Student: The target is RNA polymerase sigma-70 factor from Mucilaginibacter, possibly just one domain of it: MIKPDTYSDRELLIALHCGDKKAFEALYFRYFAPLSSYAFKKLQDEYVVTELVQDVFVDIWKKRETLDTDGEVAGLLYAMMRNKALHELRARIIQSKHIEEFTQLHKNDTADVLTDGLYARQMEEKMLQAVNRLSPQCKNAFTLSRYEHLSYKEIAEKMSISVNTVEKHIGKALQHLRQEFQEYHLPVIILLGLMELAIQK

The starting binder is an antibody Fv: VH: QVQLKQSGPGLVQPGGSLSITCTVSGFSLTDYGVHWVRQSPGKGLEWLGVIWSDGKTDYNTPFTSRLSINKDNSKSQVFFKMNSLQSNDTAIYYCARSTFERGPFLDYWGQGTLVTVSA VL: DIQMTQSPVILSVSPGERVSFSCRASQSIKKFLHWYQQRTNGSPRLLIKYADILESGIPSRFSGSGSGTDFTLSINSVESEDIADYYCQQSYSLPLTFGAGTKLELK

Modelled complex:
Amino acid sequence: MIKPDTYSDRELLIALHCGDKKAFEALYFRYFAPLSSYAFKKLQDEYVVTELVQDVFVDIWKKRETLDTDGEVAGLLYAMMRNKALHELRARIIQSKHIEEFTQLHKNDTADVLTDGLYARQMEEKMLQAVNRLSPQCKNAFTLSRYEHLSYKEIAEKMSISVNTVEKHIGKALQHLRQEFQEYHLPVIILLGLMELAIQK
Amino acid sequence: QVQLKQSGPGLVQPGGSLSITCTVSGFSLTDYGVHWVRQSPGKGLEWLGVIWSDGKTDYNTPFTSRLSINKDNSKSQVFFKMNSLQSNDTAIYYCARSTFERGPFLDYWGQGTLVTVSA
Amino acid sequence: DIQMTQSPVILSVSPGERVSFSCRASQSIKKFLHWYQQRTNGSPRLLIKYADILESGIPSRFSGSGSGTDFTLSINSVESEDIADYYCQQSYSLPLTFGAGTKLELK
């Protein structure tokens, strides 16, 4: 693992453009916690935040060759995260009153200071240890949900267990990992899953 | 503090073999790639090959049949071996570090090893 | 293989002058171009990465520009310690390839 602050965003973006997996990992570690914190303030649902941050980085990897290497990657990542969070909030808000209040509350959201880059390496090490302490079934169900993007029904079929049992495994996995990372919330848990998906590509 | 130190100069008979050890410090061979580049008056700087952080290698096509790069991560050593040397293989041989597999730049270089193939 | 052509072969300048080194690739290498300095009896030293990013510890009088096939290294006020050979290197594809170099000397 390269040190968290060795390379600028621009250096990482140029290397990412060419498909370098270490550059992708470095950007992910640098921005996962800030993006998750930003989205959690809006969604208050660490499972959904987890999925949305995953989606941002999957999208960045998929479009890596078309990214503007002179652009501001932080601005792009926050714009993508903001759009995904707003889309999720609109889906959860049914009444016109809530939609109106939501629009007013989120119009002026801006990205805060990106000083948490020093957490990336420490969080990766802690994440690897925590995932390894999960029971095999909890680890498998969690990985299939977040890494392979399977629905609970698909996971239940693949593991030959009930949907209720899948929900219990994923719930236990997330509760265990949340307890280990209380001060970092959930973003560290999903970082490892997303990186495994990105590296395999 | 990043350093790459190479074993000393070599005199090789035509048809002989060359072995150079690059001992690194200040970084882990599991995180960085190590490249080999030689420099001669006739061909200038010429890239020979690389051993990546995961142990995979890539060799420049003219050298694939006679070049072998290996490493020992625990000893922080990279081993360069080239067979069937001829007079046009006389050069200064360098090891150099890279971070990225795609688009690598070589940020730290060894001191170089002068290799002379006597006629 | 991507060929890198450097010009001129030799640059002769007076201290304090601005100097530019040219490097041309045989095909587009986007921004995957790096510059090295090599002093007499020394190893190559990375100056510029990705065409225009200054390596840490390199004096700000050095700068790089270009993209695609044409690249320039500049020294805005040459000092005596800058007497060296200068090489460009592409990393767009393997094998990595270097230019033949440009020698900087003082008048």

Where do they meet?

Tutor: Every structure and effect here comes from prediction, with no binding measurements behind it. Numbering is sequential along each chain; binder residues carry VH or VL, and the rest are the target's.

The site lies mainly near the target's N-terminus: Y7 in a loop, a helical stretch from R10 to C18, a turn at G19 and D20, and a helix bearing K22 and A23. CDR-H3 reaches from Y7 across that turn, while VL faces R10, E11, I14, H17 and C18. Each variant is compared with the baseline, the best design so far.

Student: Does VH R102I compromise binding relative to the starting baseline?

Tutor: Yes, severely, in the prediction. This CDR-H3 arginine lies against C18 and D20, hydrogen-bonds to the C18 backbone, and bonds to D20 through its own backbone. Isoleucine yields no reliable pose; a branched, nonpolar side chain probably suits this polar turn poorly.

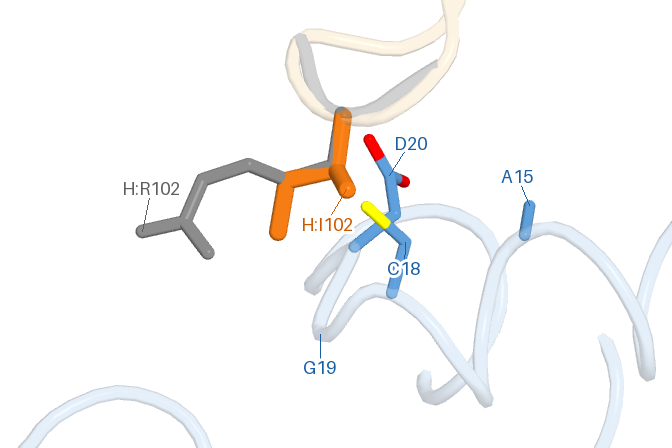
VH R102I, with the old side chain gray, the new one orange, and target A15, C18, G19 and D20 blue. Only one of the repeated predictions is pictured each time, with dashes for its possible hydrogen bonds; a bond that most other predictions lack is treated as absent in the text.

Student: Is complex formation favoured or disfavoured by VH F105G?

Tutor: Strongly disfavoured, as modelled. The CDR-H3 phenylalanine rests against Y7. Glycine removes the ring and may also loosen the loop, and the binder can no longer be placed with confidence.

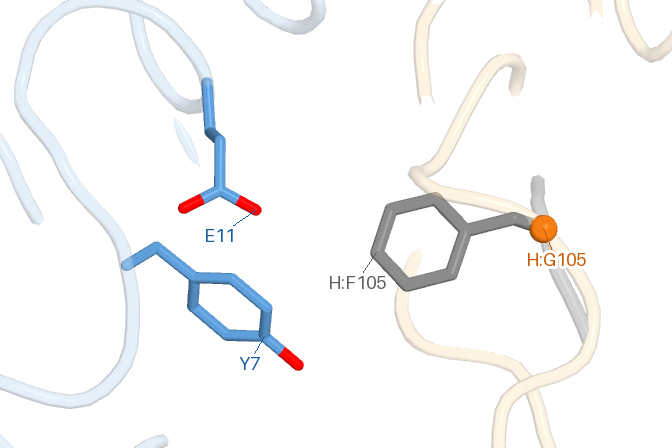
VH F105G beside target Y7 and E11.

Student: Characterise the binding outcome of VL K49R.

Tutor: Impaired predicted binding. This framework lysine lies against E11 and forms a salt bridge with it. Arginine keeps the charge, yet the pose becomes uncertain, suggesting that the size or geometry of the charged group matters too.

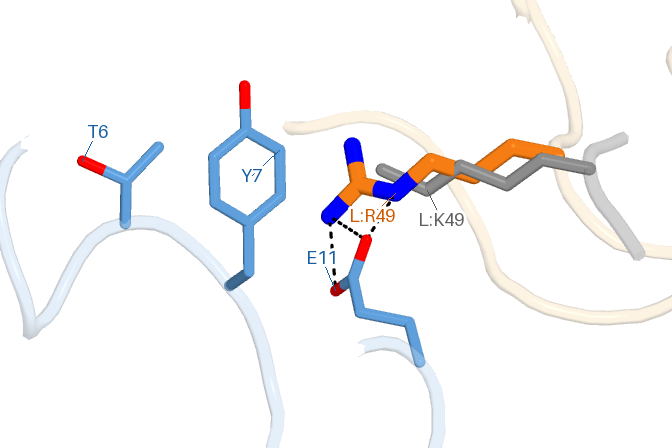
VL K49R with target T6, Y7 and E11.

Student: Does the VH F105L variant bind more tightly or more loosely than the baseline?

Tutor: Far more loosely, by prediction. Leucine is still hydrophobic, but no dependable pose emerges. Taken with glycine, this suggests that the contact with Y7, or the loop's shape, needs the broad aromatic ring.

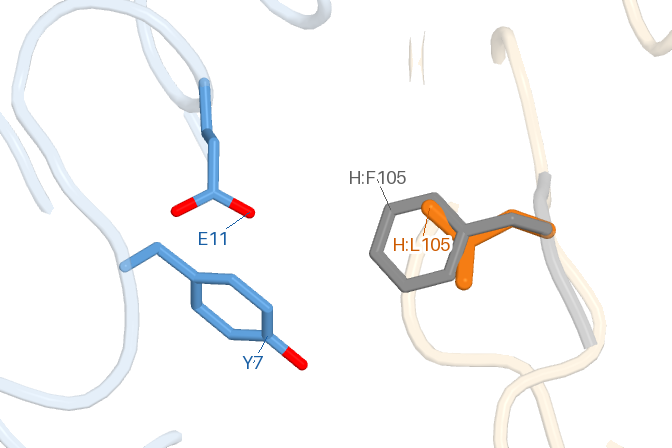
VH F105L near target Y7 and E11.

Student: Does VH D31E reduce affinity?

Tutor: No, predicted affinity stays about the same. Either CDR-H1 residue hydrogen-bonds to the M1 backbone and, through its own backbone, to K22. The longer glutamate adds packing against M1 without evident benefit, so the baseline keeps aspartate.

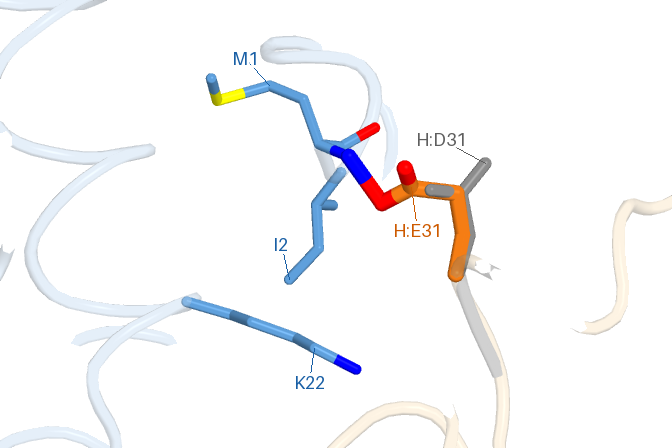
VH D31E with target M1, I2 and K22.

Student: Does VL Y50I compromise binding?

Tutor: Yes, the computed loss is large. The CDR-L2 tyrosine covers E11 and I14, a helical turn apart. Isoleucine gives no trustworthy pose, perhaps because a short, branched side chain cannot span that surface as a flat ring does.

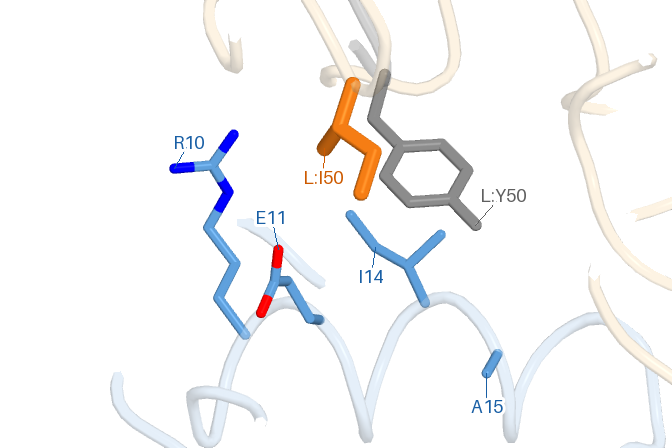
VL Y50I facing target R10, E11, I14 and A15.

Student: Does VL Y50K favour or disfavour the complex?

Tutor: It is predicted to disfavour it heavily. Lysine could in principle pair with E11, but no convincing arrangement appears. The ring's packing against E11 and I14 seems worth more than a complementary charge.

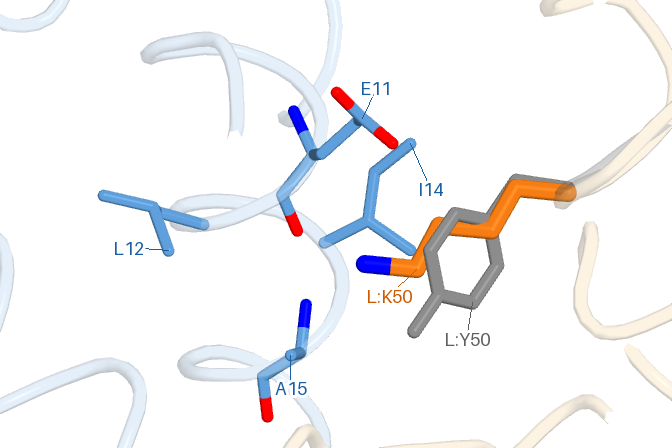
VL Y50K with target E11, L12, I14 and A15.

Student: What is the binding outcome of VL K49Y?

Tutor: Impaired binding, as modelled. Tyrosine cannot supply the salt bridge to E11, and the binder's placement is uncertain. Since arginine also falls short, lysine probably offers a useful combination of charge and slimness.

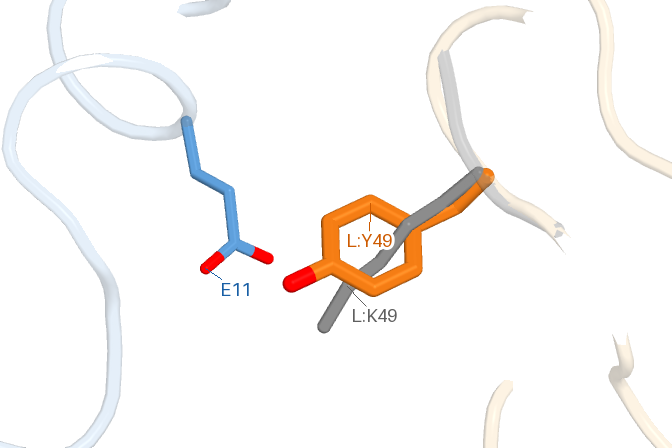
VL K49Y beside target E11.

Student: Is binding tighter or looser with VL K30N?

Tutor: Neither; it is expected to bind about as well. The CDR-L1 lysine hydrogen-bonds to H17, whereas asparagine only grazes it. That bond appears to contribute little, perhaps because water competes for it. Lysine stays.

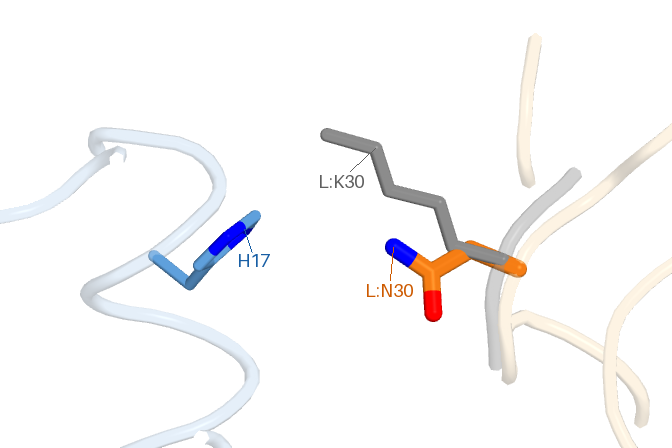
VL K30N beside target H17.

Student: Does VL K31E lower affinity?

Tutor: Yes, it lowers predicted affinity. This CDR-L1 lysine sits near the similarly charged R10, so reversing its charge looks attractive, yet glutamate leaves the pose unresolved. The contacts don't explain this result.

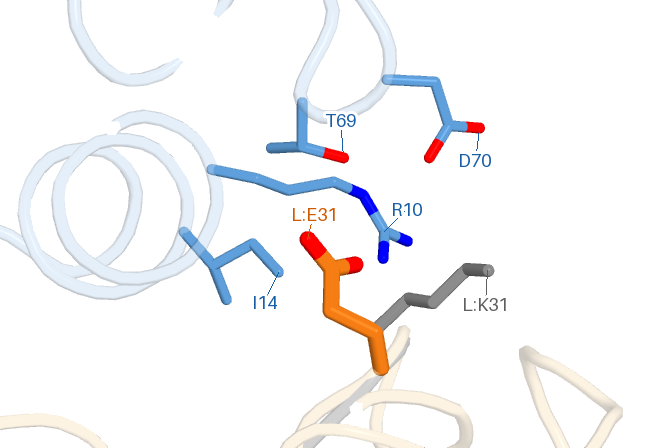
VL K31E with target R10, I14, T69 and D70.

Student: Is binding compromised by VH R102D?

Tutor: Yes, greatly, according to the prediction. Arginine's contacts with C18 and D20 give way to an unreliable pose. Aspartate is much shorter and would put a negative charge near D20, so lost reach and repulsion are both plausible causes.

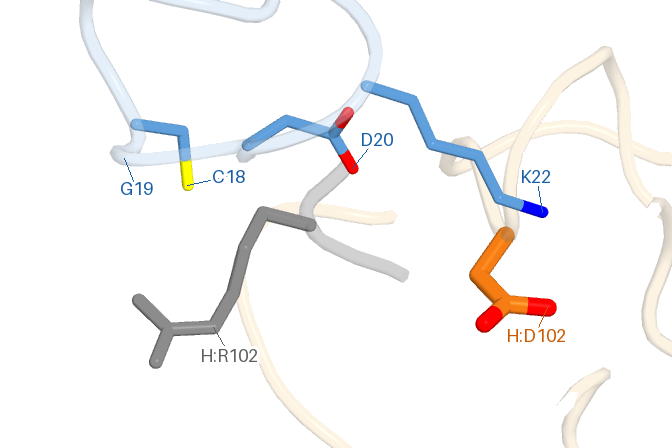
VH R102D near target C18, G19, D20 and K22.

Student: Is association favoured or disfavoured by VH Y32V?

Tutor: Disfavoured, as computed. The CDR-H1 tyrosine only brushes Y7 and K22, yet with valine the complex has no well-defined arrangement. Such light contacts hardly explain the loss; the ring may support the neighbouring binder loops.

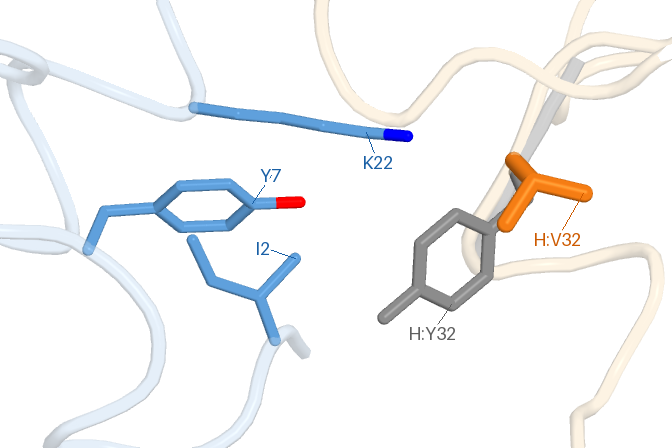
VH Y32V with target I2, Y7 and K22.

Student: Characterise the outcome of VH T99W.

Tutor: Greatly improved predicted binding. The CDR-H3 threonine touches I2 and Y7, hydrogen-bonds to Y7, and bonds to K22 through its own backbone. Tryptophan gives up the bond to Y7, keeps the rest, and adds packing against K22. Nearby, VH F100 gains contact with E11, and VH E101 with K22. The large indole probably fills space that threonine leaves open, outweighing the lost bond. This variant becomes the baseline.

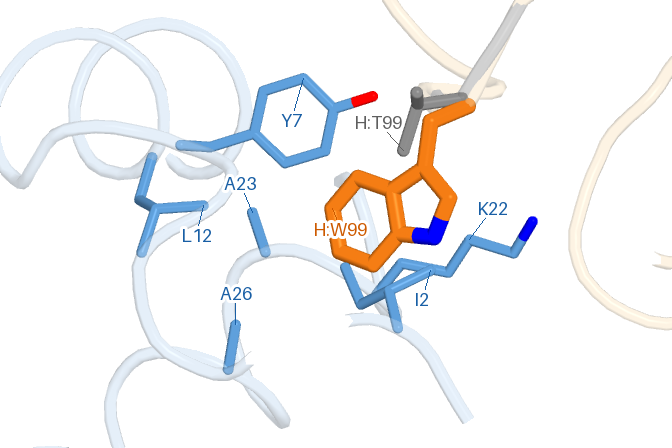
VH T99W among target I2, Y7, L12, K22, A23 and A26.

Student: On that baseline, does VH R102T make binding tighter or looser?

Tutor: Looser, by prediction. Threonine keeps the packing and main-chain bond with D20 and adds a hydrogen bond to the D20 backbone, while VH Y32 gains one to Y7. However, arginine's packing and hydrogen bond with C18 disappear. As with isoleucine and aspartate, shorter reach is a likely cost, and the new bonds don't repay it.

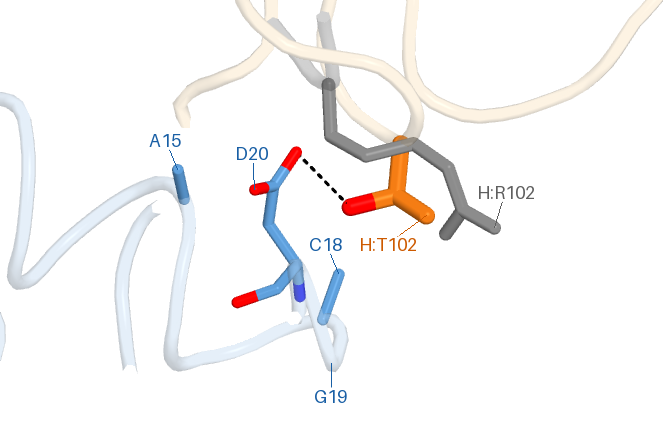
VH R102T with target A15, C18, G19 and D20.

Student: Does VL F32P reduce affinity?

Tutor: No, it raises predicted affinity. The CDR-L1 phenylalanine contacts I14 and C18, whereas proline keeps only C18. VH R102 also loses its hydrogen bond to the C18 backbone. These losses don't account for a gain, though proline may steady the loop or relieve crowding. The replacement joins VH T99W in the baseline.

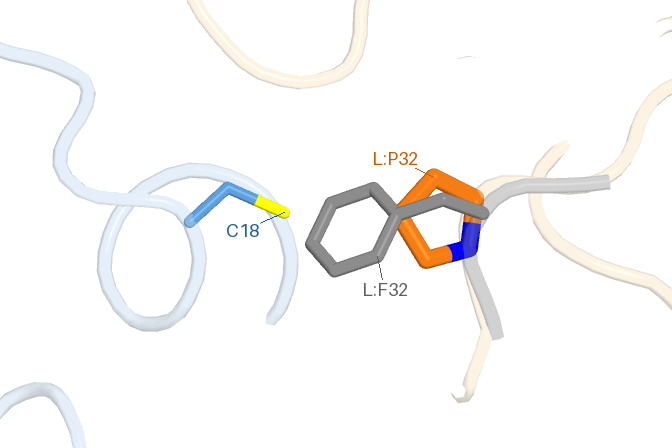
VL F32P beside target C18.

Student: Does VH G103N compromise binding relative to this baseline?

Tutor: Yes, the modelled loss is large. The CDR-H3 glycine scarcely reaches C18. Asparagine settles against it, but VH R102 loses its own C18 packing, and VH E101 loses a salt bridge it makes with K22 in the baseline. A side chain here may distort the loop, gaining a contact at its neighbours' expense.

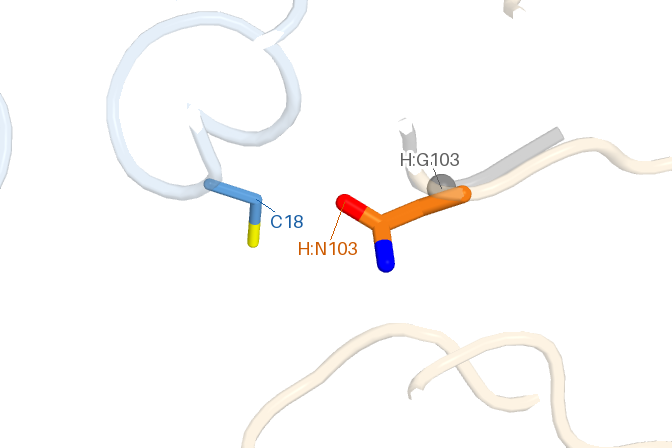
VH G103N next to target C18.

Student: Is complex formation favoured or disfavoured by VH F100W?

Tutor: Strongly disfavoured, in the prediction. This CDR-H3 phenylalanine nestles among Y7, E11, L12, A15, D20 and A23. Tryptophan retains those contacts, reaches K22 and hydrogen-bonds to E11. But VH E101 loses both its packing and its salt bridge with K22, and VH F105 trades Y7 for E11. The larger ring seems to overfill the pocket and displace its neighbours.

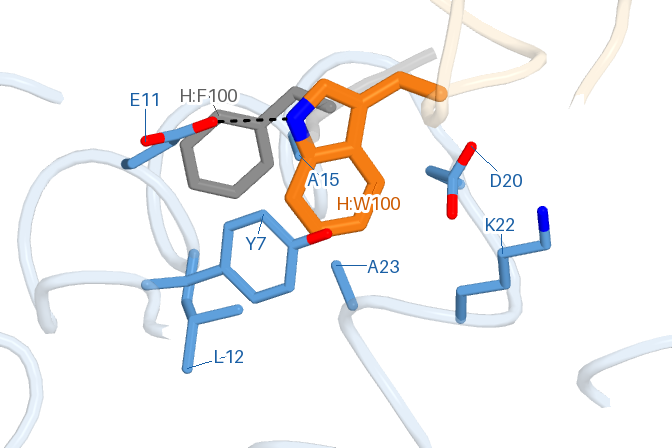
VH F100W among target Y7, E11, L12, A15, D20, K22 and A23.

Student: Which design is best overall?

Tutor: The one carrying VH T99W/VL F32P, which has a confidently modelled interface and is predicted to bind far better than the start: VH: QVQLKQSGPGLVQPGGSLSITCTVSGFSLTDYGVHWVRQSPGKGLEWLGVIWSDGKTDYNTPFTSRLSINKDNSKSQVFFKMNSLQSNDTAIYYCARSWFERGPFLDYWGQGTLVTVSA VL: DIQMTQSPVILSVSPGERVSFSCRASQSIKKPLHWYQQRTNGSPRLLIKYADILESGIPSRFSGSGSGTDFTLSINSVESEDIADYYCQQSYSLPLTFGAGTKLELK

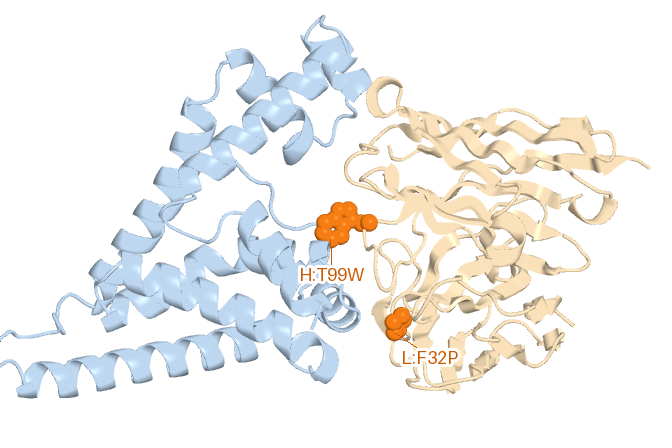
The whole final complex, with the target pale blue, the binder pale orange, and the side chains of VH W99 and VL P32 as orange spheres.

Student: What does this target want from a binder?

Tutor: The predictions favour an aromatic CDR-H3 with each ring sized to its place: VH W99 against Y7 and K22, VH F100 in the pocket around L12, A15 and A23, and VH F105 against Y7. Between them, VH E101 pairs with K22, the long, positive VH R102 lies along C18, G19 and D20, and VH G103 stays small.

Along the helix, they favour lysine at VL 49 for E11, a tyrosine ring at VL 50 across E11 and I14, and compact proline at VL 32 against C18. VL D52 pairs with R10 and VH S53 bonds to K22, though no variant tests either. VH D31E and VL K30N are tolerated without gain.

They disfavour removing the rings at VH 32, VH 105 or VL 50, shortening VH R102, enlarging VH F100 or VH G103, exchanging VL K49 even for arginine, and reversing the charge of VL K31. Added bulk appears to help only where it leaves the neighbouring contacts intact.